# Side-chain edits in an antibody Fv against a bacterial B box-type protein

The target is a bacterial B box-type domain-containing protein, or possibly one domain of it. Its site centers on a glycine-rich loop between two strands, with outlying residues from near both ends of the chain.

Target sequence: MITVTKGRSCEICGKNAAVVICNGCGKALCRECRVFDIWGSGCGHGLPVVFCRKCDADPQINFWKVPE

Starting Fv: VH: QVQLVESGGGVVRPGRSLRLSCAASGFTSISYYMNWVRQAPGKGLEWVAYIRTDYNTLYYRDSVKGRFTISRDDSKNTLYLQMNSLRTEDTAVYYCARSLLEDDEYDVYITVRIVWGLGTTVTVSS VL: DIVMTQSPLSLSVTPGEPASISCRSSQSLLFSDGVNWLDWYLQKPGHSPQLLIYLASNRDSGVPDRFSGSGSGTEYTLKISRVEAEDVGVYYCMQGKQDPATFGQGTKLEIK

Folding the sequences together gives this model.
């Protein structure tokens, strides 16, 4: 589940206002540093999640990410 | 408002081919899953195939693997299902369905929405 | 594949009375993310399917609050607190935990 935040600076870049909280590490993320994903299979509703790039790349955190 | 419209269905003999299209309109959202789901006359729903757009990965149900090919044309916002070597058991209404991620810029509001098309009928008979 | 089994397959309900539909899966739909990957759809006569409940218990936008979902693991229930005429159709559960996505057989709801 995606958590919206206001009044915080991005904890990745330090340059922009944060808008969401990383579902992996809990850091506040701006629009430039966030990566969205939808968890679930096929034609279901799915669960929207958001990660920093490091958490997105970690298959122990982003369980549904398909390796490239 | 997002709308999905399927086309390309028809009546064909076994062994022939059909190509289904699913055109999307009203889009400002990102599509993550693009699916084909079918329903044989008087029967339940059966998932057929998907394309996952951000990973560009494909998956097919076993009974159509090797015969059906899912593809897309992003410039036309259209999903395709090429159906080769059709069998009588492929007779069904074919729906396309998409999972969409919507971002409400006013409240930074992130939601998922499932949109289904109206269906197109495929009949495979001798 | 995960097999989804619905019961009953048909039910006839007097308007204003409650209805309950069960869905059982051959494997747990609870994934390591802590989520139960079970959705409910309604297909009204002559229409495409529409989502009612996602992830076991969440109502989709615009779905009346007389619809509720519950359950975990291998057993799930859809309840309608007061059936109305527009609720007629076929109800499907679907699992989204594992490829391929699979549906239950459907439960046809009719008005007495």
């Amino acid at each position: 589940m995606i958590t919206v935040t206001k009044g915080r600076s991005c904890e990745i870049c330090g340059k922009n206002a944060a808008v969401v909280i990383c579902n992996g590490c809990g850091k506040a993320l701006c629009r430039e540093c966030r990566v969205f994903d939808i968890w679930g299979s096929g034609c279901g509703h799915g669960l929207p999640v958001v990660f920093c790039r490091k958490c997105d790349a970690d298959p122990q955190i982003n369980f549904w990410k398909v390796p490239e | 408002q997002v709308q999905l419209v399927e086309s390309g269905g028809g009546v064909v003999r076994p062994g022939r081919s059909l190509r289904l299209s699913c055109a999307a309109s009203g889009f400002t959202s990102i599509s993550y899953y693009m699916n084909w789901v079918r329903q044989a006359p008087g029967k339940g729903l059966e998932w057929v195939a998907y394309i996952r757009t951000d990973y560009n990965t494909l998956y097919y149900r076993d009974s159509v693997k090797g015969r059906f090919t899912i593809s897309r044309d992003d410039s036309k916002n259209t999903l395709y299902l090429q159906m080769n070597s059709l069998r009588t058991e492929d007779t069904a209404v074919y729906y396309c369905a998409r999972s969409l991620l919507e971002d409400d810029e006013y409240d930074v509001y992130i939601t998922v929405r499932i949109v289904w098309g109206l269906g197109t009928t495929v009949t495979v008979s001798s | 594949d995960i097999v989804m089994t619905q019961s009953p397959l048909s039910l006839s309900v007097t308007p204003g009375e409650p209805a309950s539909i069960s869905c059982r899966s051959s494997q747990s739909l609870l994934f390591s993310d802590g989520v139960n990957w079970l959705d409910w759809y309604l297909q009204k006569p002559g229409h495409s399917p529409q989502l009612l409940i996602y992830l076991a218990s969440n109502r989709d936008s615009g779905v009346p609050d007389r619809f509720s979902g519950s359950g975990s693991g291998t057993e799930y229930t859809l309840k309608i607190s007061r059936v109305e005429a527009e609720d007629v159709g076929v109800y499907y559960c679907m699992q989204g935990k594992q490829d391929p996505a699979t549906f239950g057989q459907g439960t046809k709801l009719e008005i007495k």

Binder residues are marked HC (heavy chain) or LC (light chain), and unprefixed residues belong to the target. Numbering is sequential along each chain. The central loop runs from G40 to G46, flanked by F36 to W39 on one side and L47 and P48 on the other.

All structures and outcomes here are computed predictions, not experimental measurements. Each mutant is built on and compared with the reference, the best design so far, and its edits are kept only if it becomes the new reference.

## HC V108M + LC W37I + LC G96W

If the binder is given these edits, it is predicted to bind the target about as well as before. HC M108 trades V4 and V19 for K6, and LC I37 loses the tryptophan's packing against W39, G40, G46, L47 and W64. LC W96 gives up a backbone hydrogen bond with S41 but lies against G40, G44 and G46, so gains may offset losses.

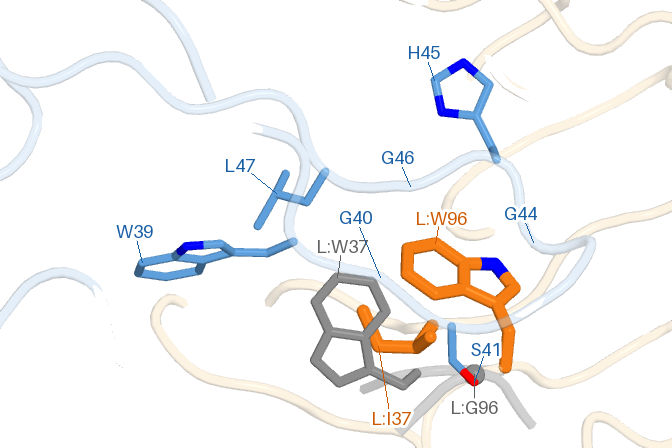
LC G96W and LC W37I beside target W39 to S41 and G44 to L47, with old side chains gray, new ones orange and target residues blue. Here and below, any dashes link polar atoms that lie close in one sampled model; the text goes by what most predictions agree on, which may be fewer bonds.

## HC V108I

HC V108I leaves the Fv an about equally good binder in the model. This CDR-H3 residue keeps V4 and exchanges V19 for F36, apparently an even trade of hydrophobic partners.

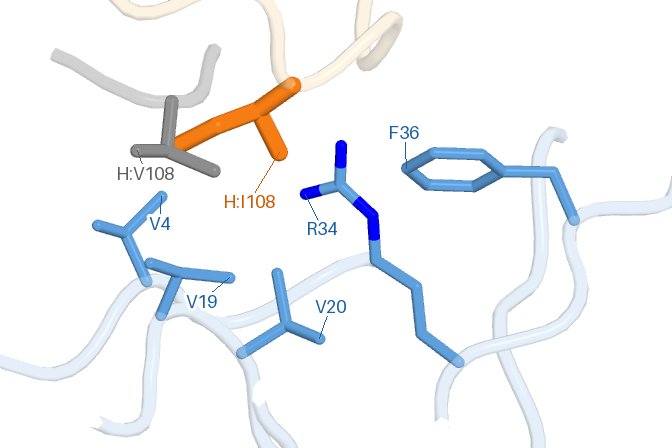
HC V108I near target V4, V19 and F36, with the old binder laid onto the new pose.

## HC Y55W + LC D33R + LC G96L

According to the prediction, these edits make the binder no better or worse at holding the target. HC W55 reaches K65, and LC L96 adds packing on S41 and G44 while keeping its backbone bond. Against this, LC R33 loses the aspartate's contacts with W39 and F63 and its hydrogen bond to W64.

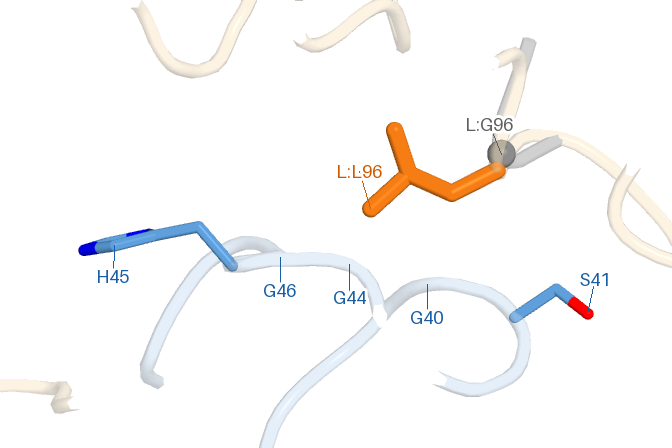
LC G96L beside target G40, S41 and G44 to G46.

## HC V112Q

Given HC V112Q, the binder is expected to bind much as the reference does. The CDR-H3 valine rests against H45 and P48, and its backbone hydrogen-bonds to H45. Glutamine instead touches I38, H45 and G46 and bonds to the G46 backbone, which may repay the cost of burying a polar group.

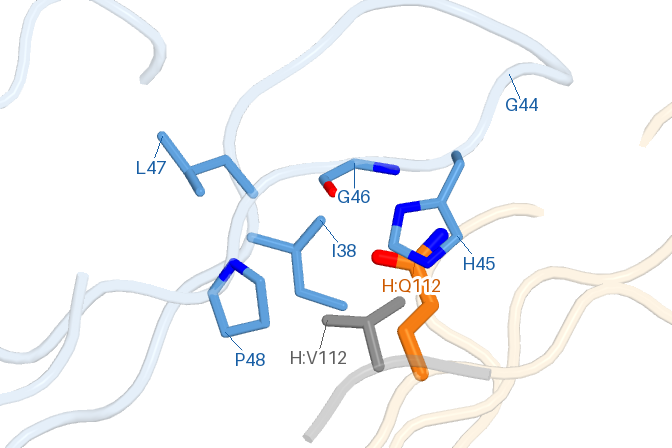
HC V112Q among target I38, H45, G46 and P48.

## HC V108M

On its own, HC V108M leaves predicted binding about the same. Methionine only grazes V4, where valine packs against both V4 and V19, which suggests that this packing contributes little.

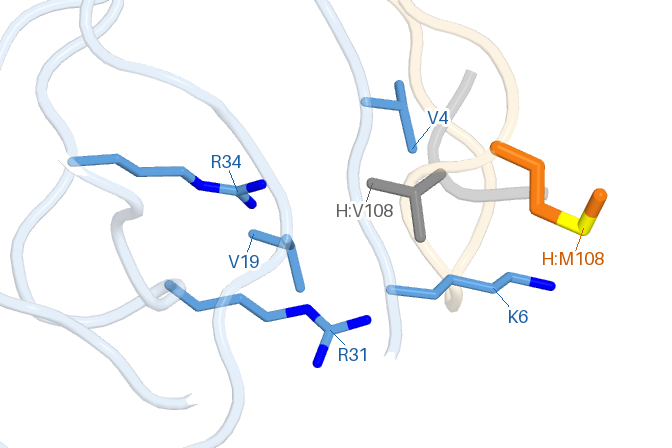
HC V108M near target V4, K6 and V19.

## HC N35T

By the prediction, HC N35T makes little difference to the binder's hold. The CDR-H1 asparagine meets G42 and C43 and hydrogen-bonds to the C43 backbone. Threonine retains only the packing on C43, which seems sufficient in this reference.

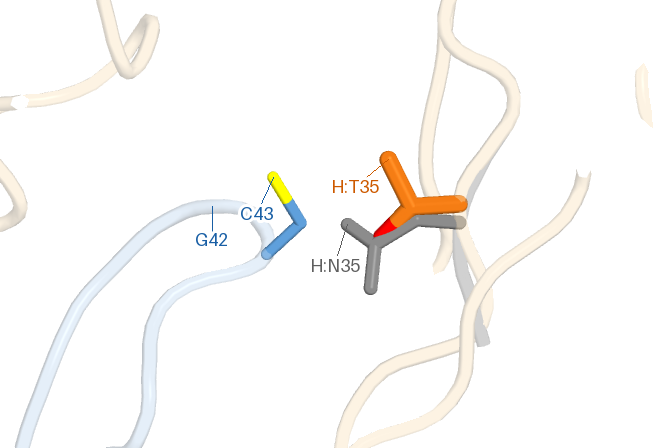
HC N35T beside target G42 and C43.

## HC Y33N

If the binder is given HC Y33N, it is predicted to bind the target worse. The CDR-H1 tyrosine covers G40 and G42 and hydrogen-bonds to the G40 backbone, whereas asparagine scarcely reaches G42. Glycines leave the main chain open to a flat ring, and a short amide probably cannot replace that cover. Despite new contacts elsewhere, the HC R52 salt bridge to D37 is lost, as are the bonds from HC N35 and LC Y41 to the C43 backbone.

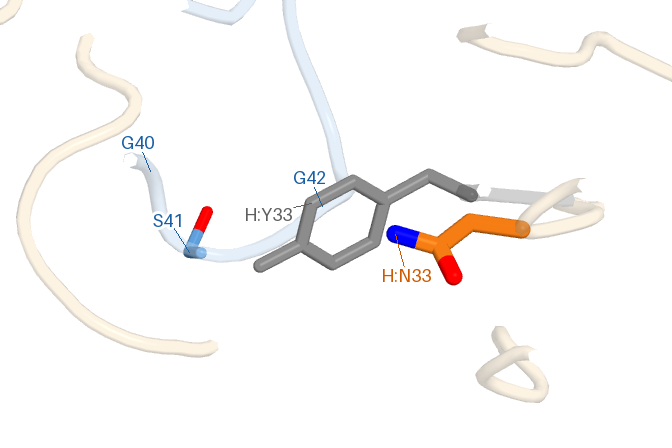
HC Y33N beside target G40, S41 and G42.

## HC N35Y + HC Y55D + LC Y54L

These edits leave the Fv a binder of similar modelled strength. HC Y35 keeps only the packing on C43, HC D55 brushes V66, and LC L54 largely withdraws from H45. The HC R52 salt bridge to D37 disappears, perhaps balanced by a new one between HC D107 and R34.

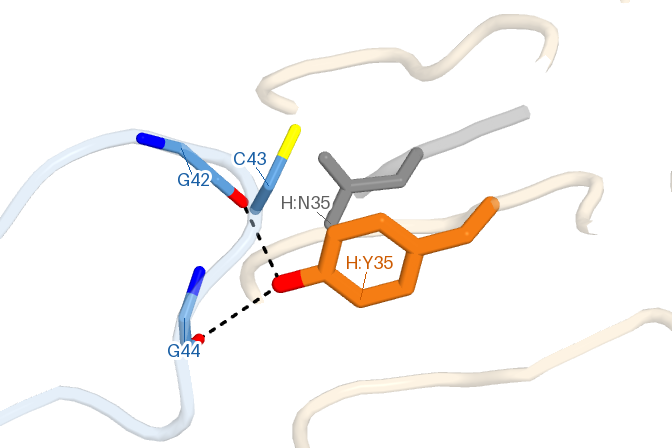
HC N35Y beside target G42, C43 and G44.

## HC V108Y

According to the model, HC V108Y neither tightens nor loosens the hold. Tyrosine leaves V4 and V19 for K6, while HC V112 picks up I38. Branched, flexible and aromatic side chains fare alike at HC 108, suggesting a permissive position.

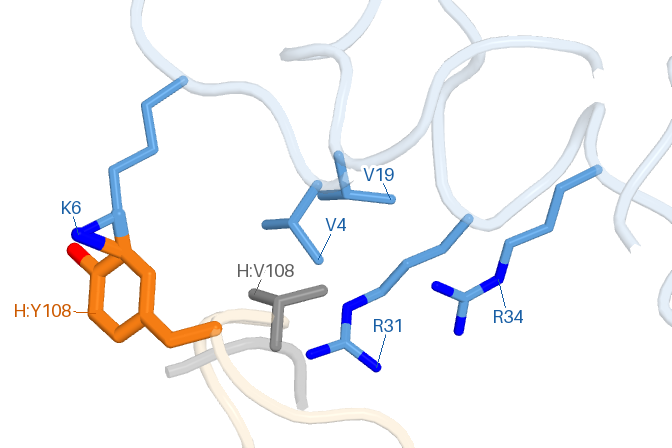
HC V108Y near target V4, K6 and V19.

## LC K97E

With LC K97E, the binder is expected to bind no differently. The CDR-L3 lysine only skims S41 and W64, and glutamate skims W64 alone, so the charge reversal probably has little to act on. The hydrogen bond from LC D33 to W64 is lost at no evident cost.

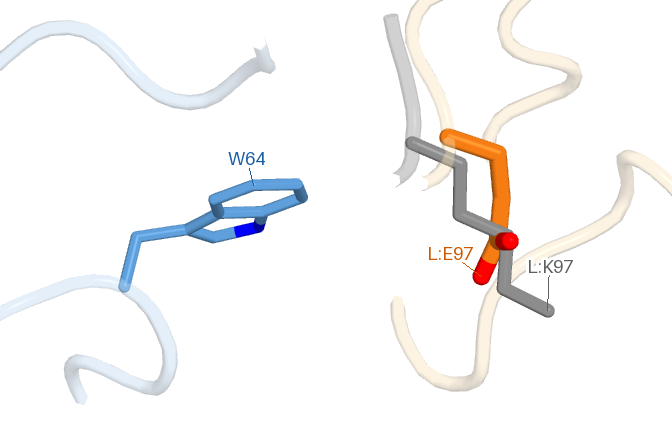
LC K97E near target W64.

## LC A101N

LC A101N leaves the Fv a far stronger binder in the prediction, and this mutant becomes the reference. The CDR-L3 alanine hardly reaches S41 and C43, but asparagine packs against C43 and hydrogen-bonds to its backbone. A small amide plausibly suits a loop whose polar groups are mostly main chain.

Elsewhere, HC N35 gains a bond to the G42 backbone, HC D107 pairs with R34, and HC Y109 meets V4. Some contacts lapse, including the main-chain pairing of LC G96 with S41.

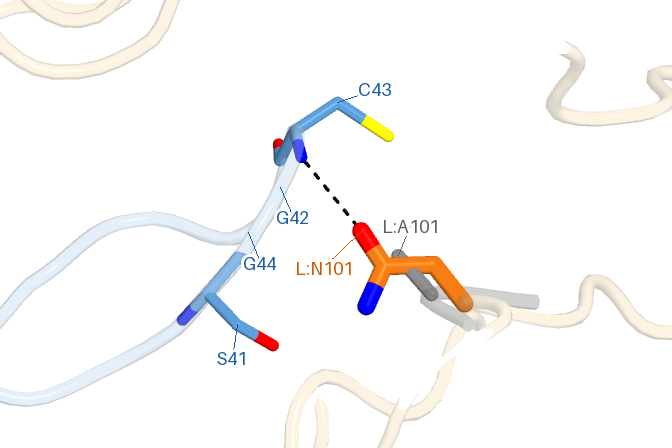
LC A101N beside target S41 to G44.

## LC G96F

The prediction finds the LC G96F mutant no better or worse at holding the target. Phenylalanine replaces the glycine's hydrogen bond to S41 with packing on G40, G44 and H45. HC V37 and LC N101 stop packing against C43, so the ring seems to redistribute contact without net benefit.

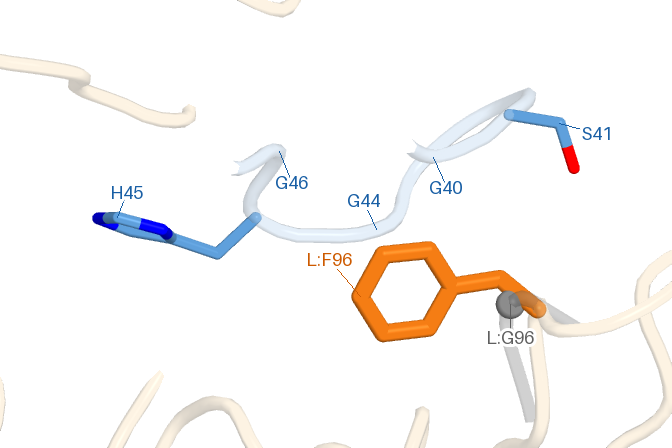
LC G96F beside target G40, S41, G44 and H45.

## HC N35S

If the binder is given HC N35S, its computed binding weakens. Asparagine now hydrogen-bonds to the backbone of G42 and C43, while the shorter serine makes only faint contact, and LC N101 also loses its packing on C43. Threonine and tyrosine, tolerated in the earlier reference, both keep their own packing on C43. That packing may be the difference, or the asparagine may matter more once LC N101 is present.

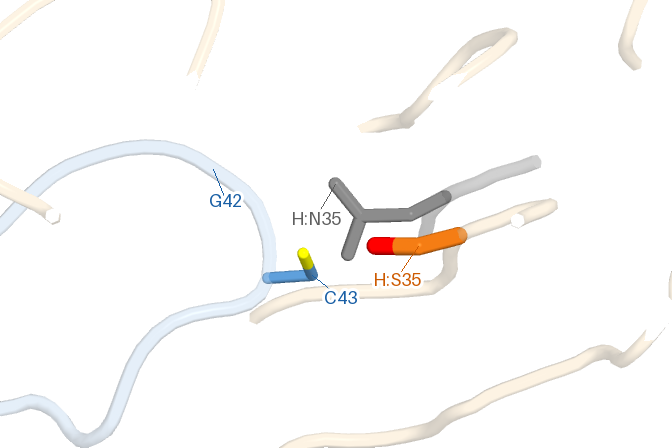
HC N35S beside target G42 and C43.

## HC Y33Q + LC W37M + LC M94W

These edits leave the Fv a far weaker binder in the model. HC Q33 bonds to the backbone of G40 and G42 but lacks the ring's packing on them. LC M37 loses the tryptophan's firm contact with W39, G40 and W64, and LC W94 spreads across S41 to G44, where methionine touches only C43. Losing the HC Y33 ring is a plausible cause, given HC Y33N, but the edits cannot be separated here.

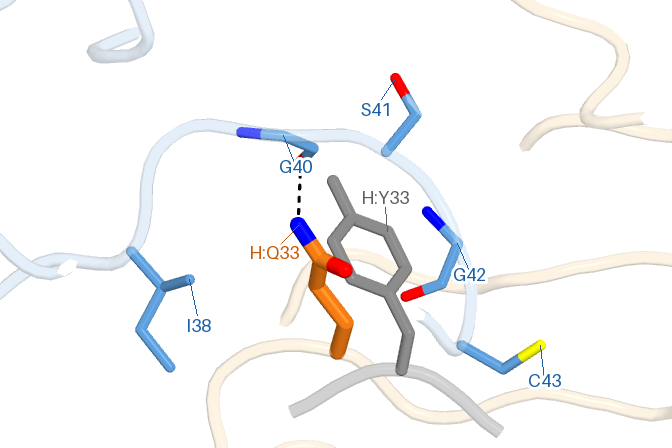
HC Y33Q beside target I38 and G40 to C43.

## HC Y109F + LC D33N + LC G96Y

According to the prediction, this combination holds the target about as well as the reference. HC F109 keeps V4 but releases I2, and LC N33 loses the hydrogen bond to W64 and close contact with W39 and F63. LC Y96 gives up the S41 bond, lies on G40, G44 and G46, and bonds to the G46 backbone. Again, bulk at LC 96 is accommodated without apparent gain.

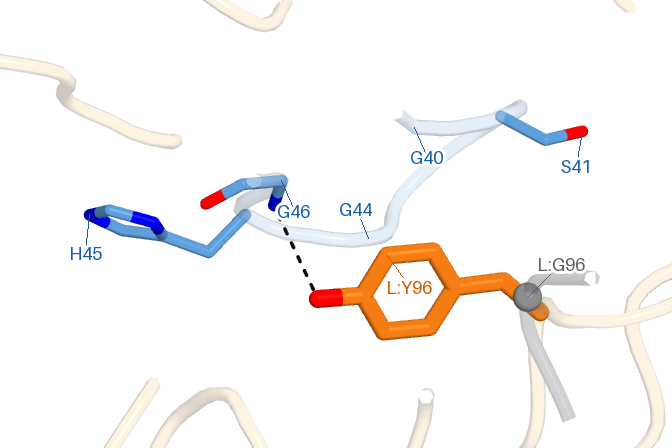
LC G96Y beside target G40, S41, G44 and G46.

## HC D54L + HC Y109E + LC F31W

Given these edits, the binder is predicted to bind better, and all three pass into the new reference. HC D54 in CDR-H2 puts a negative charge close to D37, whereas leucine packs against that residue. HC Y32 gains contact with F36 and D37, and HC Y33 bonds to the I38 backbone.

HC E109 largely abandons I2 and V4, the HC D107 salt bridge to R34 goes, and LC W31 touches W64 as phenylalanine does. Relief of charge repulsion is a reasonable explanation, though no mutant isolates it.

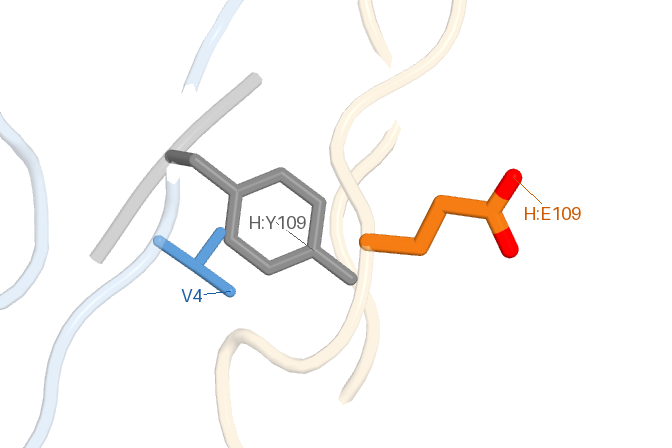
HC Y109E near target V4, with the old binder laid onto the new pose.

## LC N101P

LC N101P leaves the Fv a weaker binder by prediction. Proline fits against S41 and C43 but cannot make the asparagine's hydrogen bonds to S41 and the C43 backbone, and HC N35 loses its bond to G42. Together with the alanine comparison, this suggests that the position needs hydrogen bonding as well as fit.

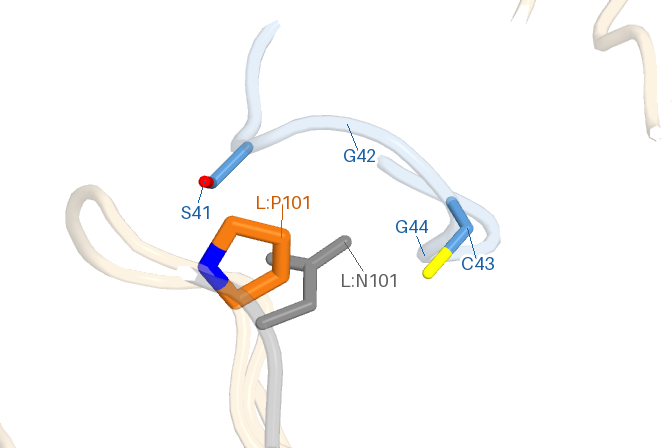
LC N101P beside target S41 to G44.

## HC Y55R

According to the prediction, HC Y55R makes the binder better at holding the target, and it joins the reference. The residue's own contacts do not explain this, since tyrosine packs against K65 and V66 while arginine merely brushes N62 and V66. The benefit may be indirect: LC W31 gains W39 and F63, and LC D99 hydrogen-bonds to S41, although some packing elsewhere is lost.

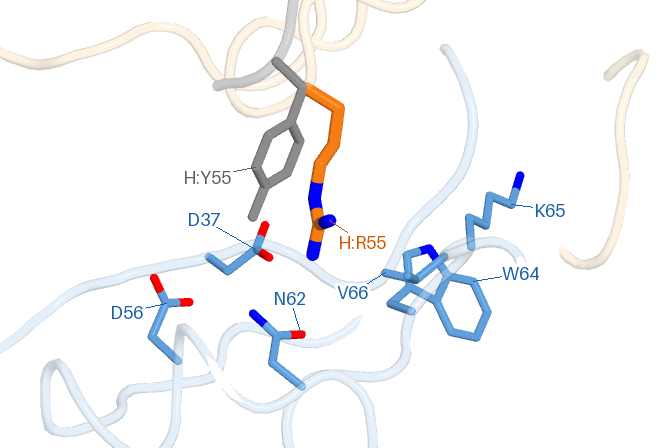
HC Y55R near target D37, D56, N62, K65 and V66.

## The resulting design and what the target favors

The best design carries HC D54L + HC Y55R + HC Y109E + LC F31W + LC A101N. It is predicted to bind far better than the starting Fv, and its interface is modelled with confidence.

Final Fv: VH: QVQLVESGGGVVRPGRSLRLSCAASGFTSISYYMNWVRQAPGKGLEWVAYIRTLRNTLYYRDSVKGRFTISRDDSKNTLYLQMNSLRTEDTAVYYCARSLLEDDEYDVEITVRIVWGLGTTVTVSS VL: DIVMTQSPLSLSVTPGEPASISCRSSQSLLWSDGVNWLDWYLQKPGHSPQLLIYLASNRDSGVPDRFSGSGSGTEYTLKISRVEAEDVGVYYCMQGKQDPNTFGQGTKLEIK

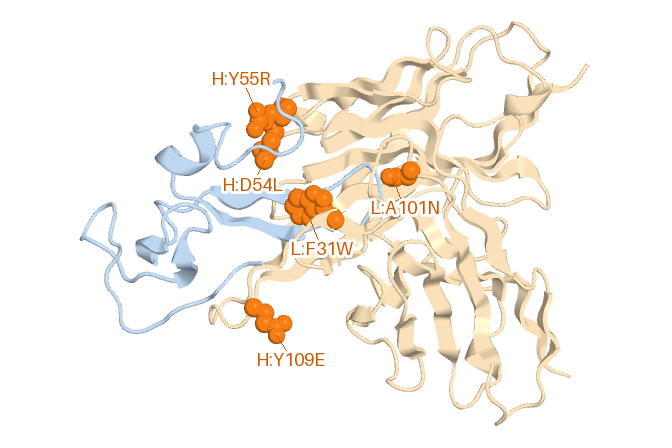
The whole final complex, with the target pale blue, the binder pale orange and side chains that differ from the start as orange spheres.

Above all, the predictions favor side chains that engage the main chain of the G40 to C43 stretch. Asparagines at LC 101 and HC 35 supply hydrogen bonds, and tyrosine at HC 33 adds a ring over the glycines. Around them, HC L101 and HC I110 cover F36, and LC D39 and LC Y41 bond to the loop backbone, though no mutant tests these residues.

At the margins, the predictions favor arginine at HC 55 and, as a group, leucine at HC 54, glutamate at HC 109 and tryptophan at LC 31. Larger side chains at HC 108 or LC 96 bring no evident benefit. The choices to avoid are an amide in place of the HC 33 ring, serine at HC 35, alanine or proline at LC 101 and, more tentatively, an acidic residue at HC 54 facing the target's D37.